Biochemist: The target is a bacterial cyclic nucleotide-binding domain-containing protein: MEQFISRTEKIKDGSIILEEGSWAYYAYVLQSGRAKVWKNVNNKQVLVGTLKTGDIFGEMSFFGMAKRTASVTADGDVVVGMITKDTFMEAINKLSPEARGKLDKMTQDFFYLSDVYSRLTNCLHEILTIKGRMIDPKLFEKEVEKMPDILRKVVGLMIERFVSAMDGSIKLVTQLEEASKPIDSLSTTLIQKCK

The starting minibinder is: GKELQKVLEEYLASIDKIVEDFPELANNEDFMEEFEELRSEVQKKLEAVRNGEVKESEEMEVFEEFVELRNEITKLFIEYFKAIKFH

Co-folded model of the target and the binder:
């Protein structure tokens, strides 16, 4: 891990480390302290996560995100280590074509899920059909085990985020549709009564 | 009537179950504040129906308002889930 860190910075309590919407150039390791993760939801800053010592953040820049997808602020004084994209890409470029293809597919699938949510509820039924269309992360386990330390940790984080998002998406949409079934049935009945 | 009351009751139970099943939402103070506000509006409609305060001629209007609340609650779940999972 330390051999991939280009420099270390001390950051004071309350300071912005990453700002949502700004250009994304580096990822970071939180070497000491805690941080808060924020997103804008309906013109309101919402706390969506916390970071602890050892956590990697800002890694979406390594997977093609040009801009920060969230803000990160120090919660107390922190020390961060910066991870360069060049170092990460050198490790990526040493992967076999098969391993590179699996990583690319998982990245595409993750951003596809995010895009479905951006297209609102009319497109969410797609999520119920994603089984078999998206990469199974188990097919990637052997390749991940062989990766250099920094690549293994960043790809591992991406896998965790993908699985959490995919499984959570299927569960949430299923439950939201089930909650609506009695409403939809009653709608048909009431419309007929009024006609 | 009894059909509208039952559907309101089932919906409230269902969305409470969803919040229970997603700790990342249940533990988010901003989500819960907005959720409870919308939930209370559905609860008010349920109470009006239970207390006989909704005439048969008014059931369609109450139901349409309920559908709008359902859409807002669905949107709320989706927006917070996206913010939490894809940041």
């Amino acid at each position: 891990m330390e051999q991939f860190i280009s420099r270390t910075e001390k950051i004071k309590d309350g300071s912005i480390i990453l700002e949502e919407g700004s250009w994304a150039y580096y990822a970071y390791v939180l070497q000491s302290g805690r941080a808060k993760v924020w997103k804008n939801v309906n013109n309101k800053q919402v706390l969506v996560g916390t970071l602890k010592t050892g956590d990697i953040f800002g890694e979406m820049s390594f997977f093609g995100m040009a801009k920060r997808t969230a803000s990160v602020t120090a919660d107390g004084d922190v020390v961060v280590g910066m991870i360069t994209k060049d170092t990460f890409m050198e490790a990526i470029n040493k992967l076999s074509p098969e391993a590179r293809g699996k990583l690319d597919k998982m990245t595409q699938d993750f951003f596809y899920l995010s895009d479905v949510y951006s297209r609102l509820t009319n497109c969410l039924h797609e999520i119920l059909t994603i089984k078999g269309r998206m990469i199974d992360p188990k097919l990637f386990e052997k390749e991940v085990e062989k990766m250099p330390d920094i690549l293994r940790k960043v790809v591992g984080l991406m896998i965790e985020r993908f699985v959490s998002a995919m499984d959570g998406s299927i569960k949430l949409v299923t439950q939201l549709e089930e909650a609506s079934k009695p409403i939809d049935s009653l709608s048909t009945t009431l419309i007929q009564k009024c006609k | 009537g009894k059909e509208l009351q039952k559907v309101l009751e089932e919906y409230l139970a269902s969305i409470d179950k969803i919040v229970e099943d997603f700790p990342e939402l249940a533990n988010n103070e901003d989500f819960m504040e907005e959720f409870e506000e919308l939930r209370s509006e559905v609860q008010k409609k349920l109470e009006a129906v239970r207390n006989g305060e909704v005439k048969e001629s008014e059931e369609m209007e109450v139901f349409e308002e309920f559908v709008e609340l359902r859409n807002e609650i669905t949107k709320l779940f989706i927006e917070y889930f996206k913010a939490i999972k894809f940041h």

Structural biologist: All structures and binding effects here are predicted, not measured.

Biochemist: What do the binder substitutions L4N, E59D and K82H do?

Structural biologist: Predicted affinity rises, making this mutant the current lead. In helix 4, H82 stays against target Y117 and trades a hydrogen bond to S118 for bonds to S114's side chain and backbone. N4 largely leaves target L186, and position 59 has no lasting contact either way, so histidine is the likeliest contributor.

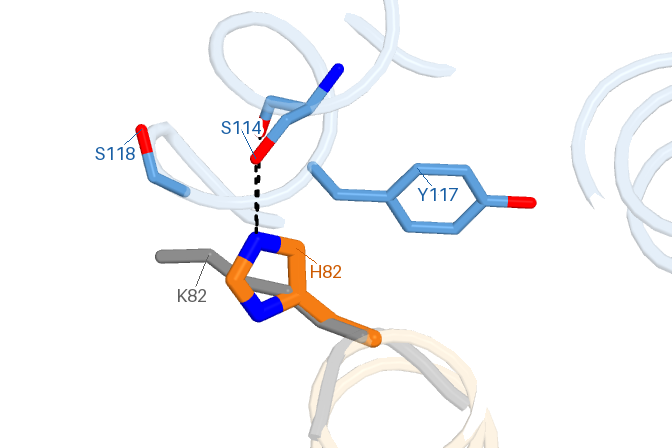
K82H beside target S114, Y117 and S118, with the old side chain gray, the new one orange and target residues blue. Throughout, dashed lines are the polar contacts of just the one model drawn; the text counts only contacts that most of the models share.

Biochemist: What about adding E10I, M60D and K85P?

Structural biologist: That mutant ranks worse. D60 loses methionine's contact with target L190, while P85 abandons target S164 and A165 for V48. Proline may also strain the end of helix 4. Position 10 stays peripheral.

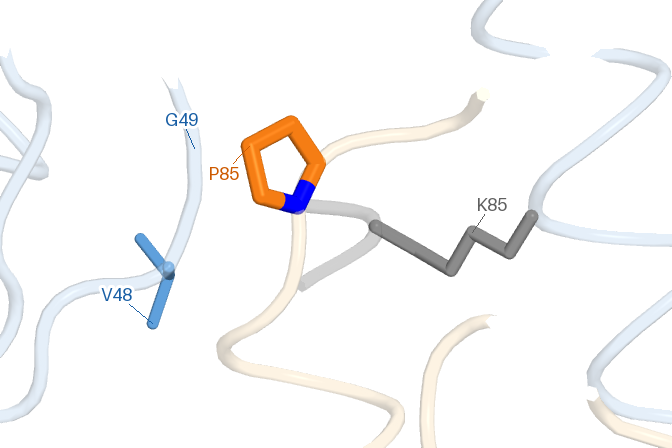
K85P near target V48 and G49, with the old binder overlaid on the new pose.

Biochemist: And Y11W, F81N and F86M?

Structural biologist: Predicted affinity falls. N81 hydrogen-bonds to target S169 but loses Y117 and G168, and M86 loses target F110 and Y117. W11 keeps tyrosine's partners, so the missing phenyl rings probably matter more.

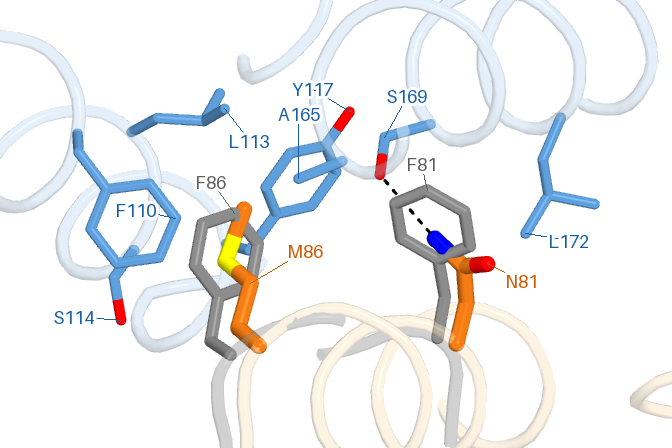
F86M and F81N among target F110, Y117, S169 and L172.

Biochemist: How do F77L, I78Y and A83G fare?

Structural biologist: They rank far worse. L77 withdraws from target L172 and L176, and G83 scarcely reaches target K39. Y78 finds new neighbors, including target L120 and C123, but its bulk may fit poorly, and glycine may loosen helix 4.

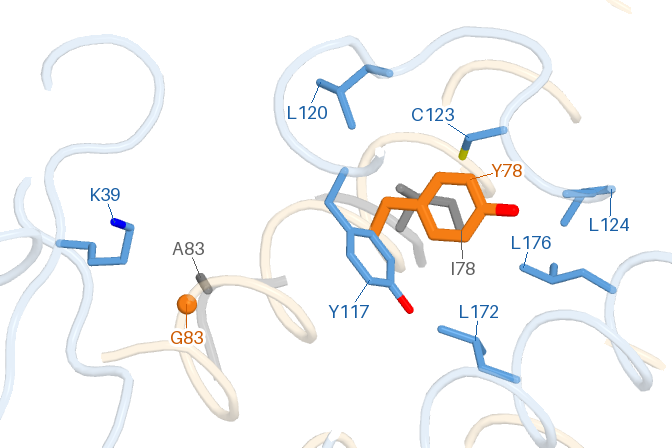
I78Y and A83G with target K39, Y117, L120 and C123.

Biochemist: What happens with D21M, F22Y and F63N?

Structural biologist: Predicted affinity is about unchanged, so the current lead stays. M21 loses hydrogen bonds to target K171 and Q175, while Y22, in the adjoining loop, bonds to target Q175 and the L172 backbone. N63 keeps only target L186 from a broad patch. Gains and losses may cancel.

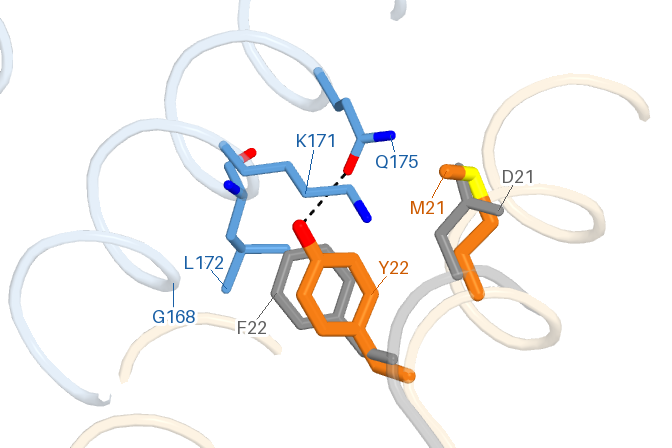
F22Y and D21M beside target K171, L172 and Q175.

Biochemist: And E3L, I18H and H82I?

Structural biologist: Predicted affinity falls sharply. In helix 1, H18 bonds to the backbone of target Q175 but loses nonpolar L176, and L3 slips from target L186. I82 cannot reproduce histidine's bonds to target S114. Polarity seems misplaced at both 18 and 82.

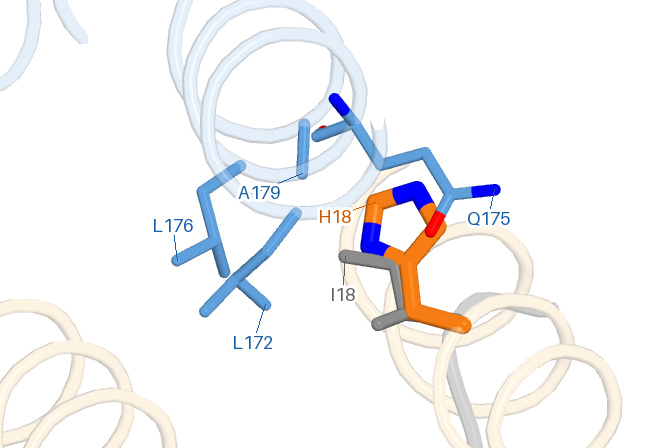
I18H near target Q175 and L176.

Biochemist: What comes of F22M, R70Q and Y80N?

Structural biologist: This mutant ranks far worse. M22 retains target L172 but loses G168 and K171. Neutral Q70 forfeits the salt bridge to target D184 and the hydrogen bond to S180, and N80 hardly covers target V41 and V46. Any of these losses could contribute.

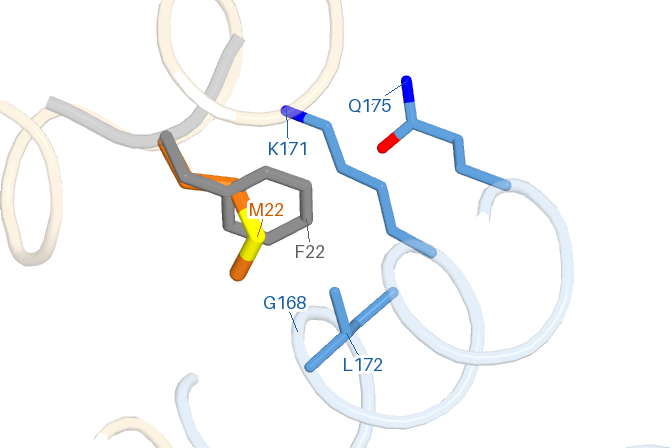
F22M with target G168, K171 and L172.

Biochemist: How about N28Q, I78L and H87Q?

Structural biologist: The mutant ranks better and becomes the current lead. Loop residue Q28 keeps its bond to target L47's backbone and also reaches V46. L78 exchanges target L124 for L120. Terminal Q87 gives up target K39 and T69 but bonds to V48's backbone. A closer fit along the target's strands may help, though no substitution is isolated.

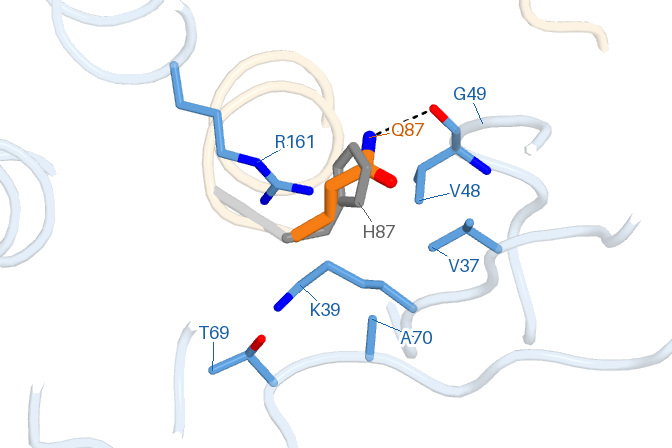
H87Q among target V37, K39, V48, T69 and R161.

Biochemist: From there, what do F22N, K85L and Q87Y do?

Structural biologist: They bring a large fall in predicted affinity. N22 bonds to target Q175 but surrenders the ring's contacts with G168, K171 and L172. L85 loses the hydrogen bond to target S164, and Y87 the one to target V48. New backbone bonds to target K39 and T69 apparently cannot compensate.

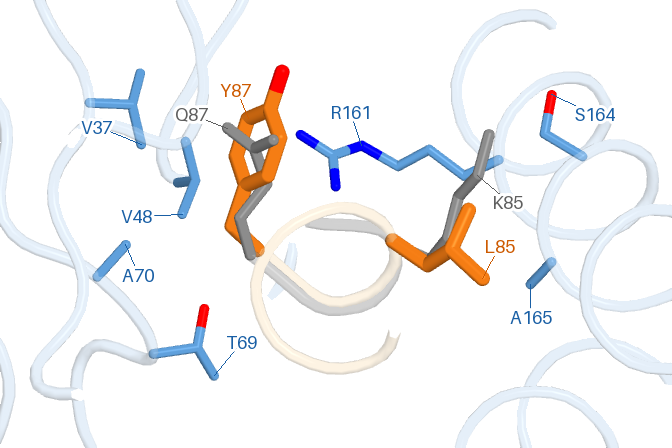
Q87Y and K85L near target V48, T69, S164 and A165.

Biochemist: And E3L, F63P and Y80R?

Structural biologist: These rank far worse. P63 loses target I183, L186, S187 and L190, and proline probably distorts helix 4. L3 also leaves target L186, while R80 keeps target V46 but loses V41.

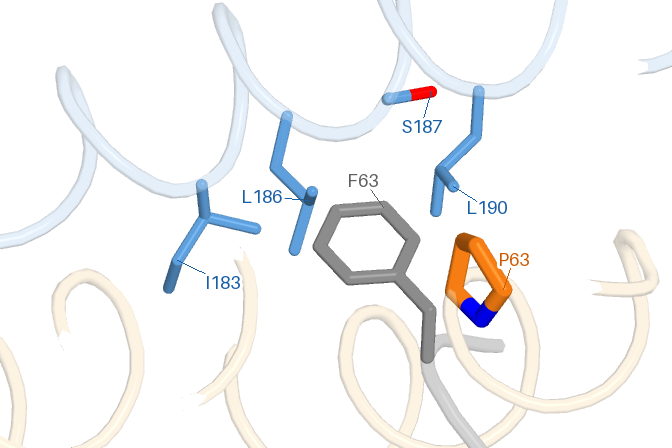
F63P opposite target I183, L186, S187 and L190.

Biochemist: What about S14I, F63N and A83R?

Structural biologist: Predicted affinity drops steeply. N63 again retains only target L186, R83 moves from target K39 to V41, and I14 still meets target A179. Binder E79 also loses its bond to target N42. F63N appeared earlier without a net cost, so either its companions compensated there or these do harm.

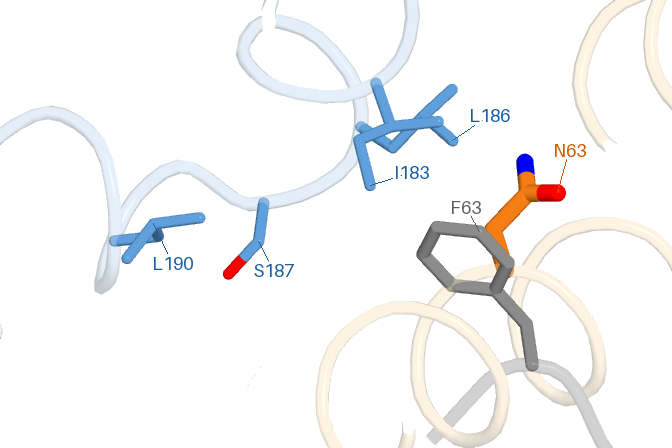
F63N beside target I183, L186, S187 and L190.

Biochemist: Where do Q28N, K85F and F86L rank?

Structural biologist: Far below the current lead. The shorter N28 loses target V46, and F85 cannot hydrogen-bond to target S164. L86 keeps the same neighbors, though perhaps fills the space less well. Binder Q87 also loses its bond to target V48.

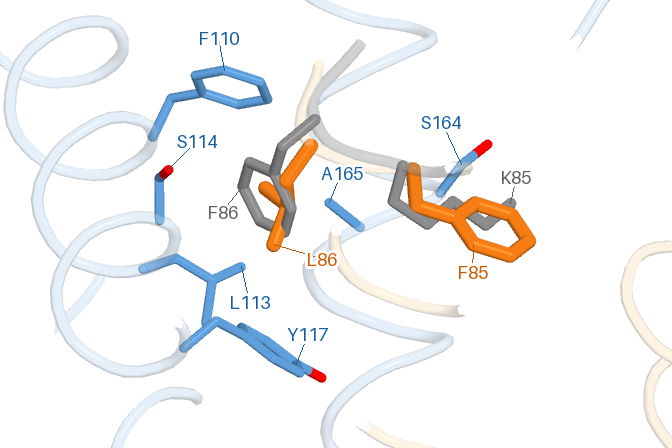
F86L and K85F with target F110, Y117, S164 and A165.

Biochemist: And S14L, F77M and L78H?

Structural biologist: The ranking hardly moves, and the current lead is kept. L14 still meets target A179, while M77 keeps target L176 but loses L172. H78 leaves target L176 and hydrogen-bonds to Y117, possibly offsetting the lost nonpolar contact.

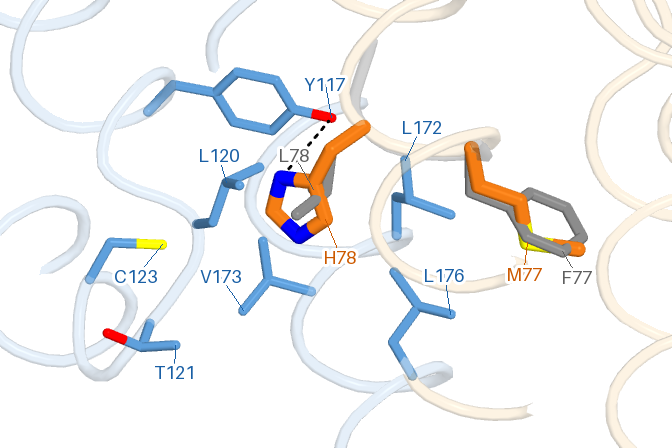
L78H and F77M near target Y117, L120, L172 and L176.

Biochemist: What follows from E3M, H82S and K85T?

Structural biologist: Predicted affinity falls. S82 and T85 lose the hydrogen bonds to target S114 and S164, respectively, while M3 preserves contact with target L186. Serine and threonine are polar but short, suggesting that reach matters.

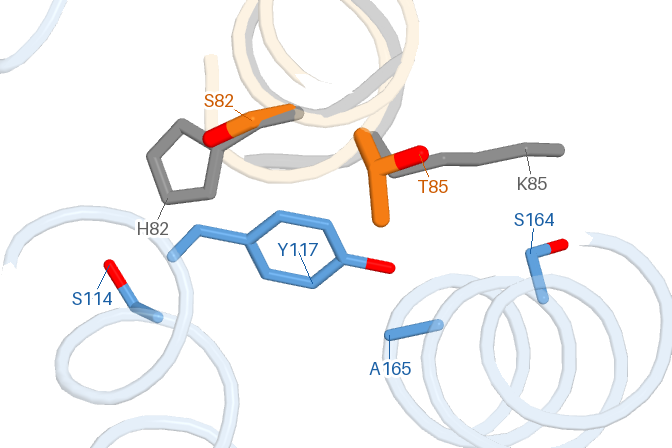
K85T and H82S beside target S114, Y117, S164 and A165.

Biochemist: How do F22H, F66L and K85H compare?

Structural biologist: They rank worse. H22 loses target G168 but bonds to Q175, L66 still meets target I183, and H85 keeps a bond to target S164. With so much preserved, the contacts offer no clear explanation.

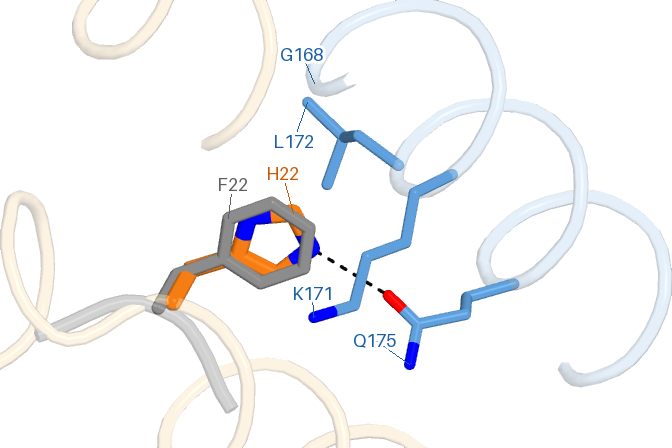
F22H among target G168, K171, L172 and Q175.

Biochemist: And D30H, F66N and R70I?

Structural biologist: Predicted affinity falls a long way. H30, in helix 3, loses the salt bridge to target K44, and I70 loses the one to target D184. N66 lets go of target I183. Both charge pairing and nonpolar burial probably suffer.

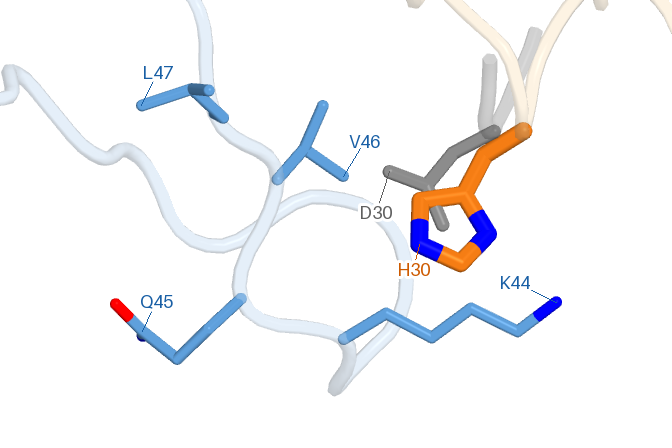
D30H near target K44, Q45 and V46.

Biochemist: What do S14E, I18R and E34R do?

Structural biologist: The mutant ranks far worse. R18 shifts from target Q175 and L176 to L172, and E14 remains against target A179, so both put charge beside nonpolar surface, which is probably costly. Reversing the charge at binder position 34 breaks a salt bridge to target K44.

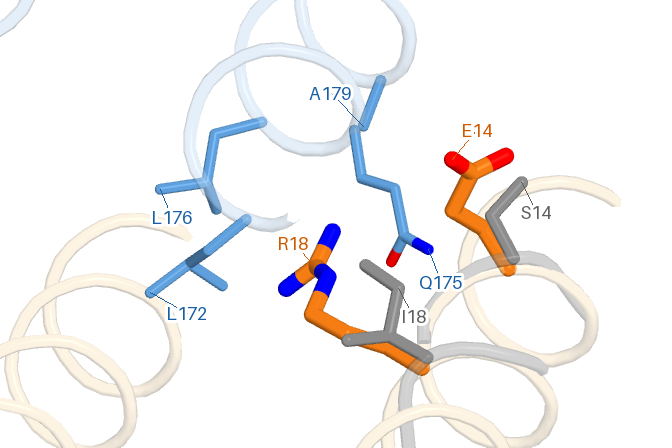
I18R and S14E with target L172, Q175, L176 and A179.

Biochemist: Which design is best overall?

Structural biologist: The one carrying L4N, N28Q, E59D, I78L, K82H and H87Q, which ranks far better than the start and has a confidently predicted interface: GKENQKVLEEYLASIDKIVEDFPELANQEDFMEEFEELRSEVQKKLEAVRNGEVKESEDMEVFEEFVELRNEITKLFLEYFHAIKFQ

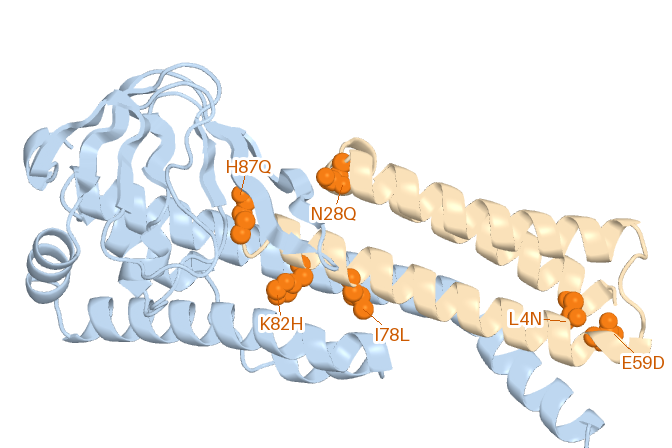
The final complex, with the target pale blue, the binder pale orange and side chains that differ from the start as orange spheres.

Biochemist: What does this target want from a binder?

Structural biologist: The substitutions come in groups, so individual preferences are inferences. The predictions favor nonpolar side chains along the target's helices: binder I18 against target L176, F63 and F66 against target I183, and aromatic rings at binder positions 22, 81 and 86. Binder Y80 covers valines on the target's strands, while positions 77 and 78 tolerate some variation.

They also favor polar side chains with enough reach: H82 for target S114, K85 for target S164, and Q28 and Q87 for the backbone of target L47 and V48. Charges should be complementary, with binder D30 and E34 facing target K44 and binder R70 facing target D184. The predictions argue against proline or glycine in helix 4, charge at binder positions 14 and 18, and replacements that give up those hydrogen bonds or salt bridges.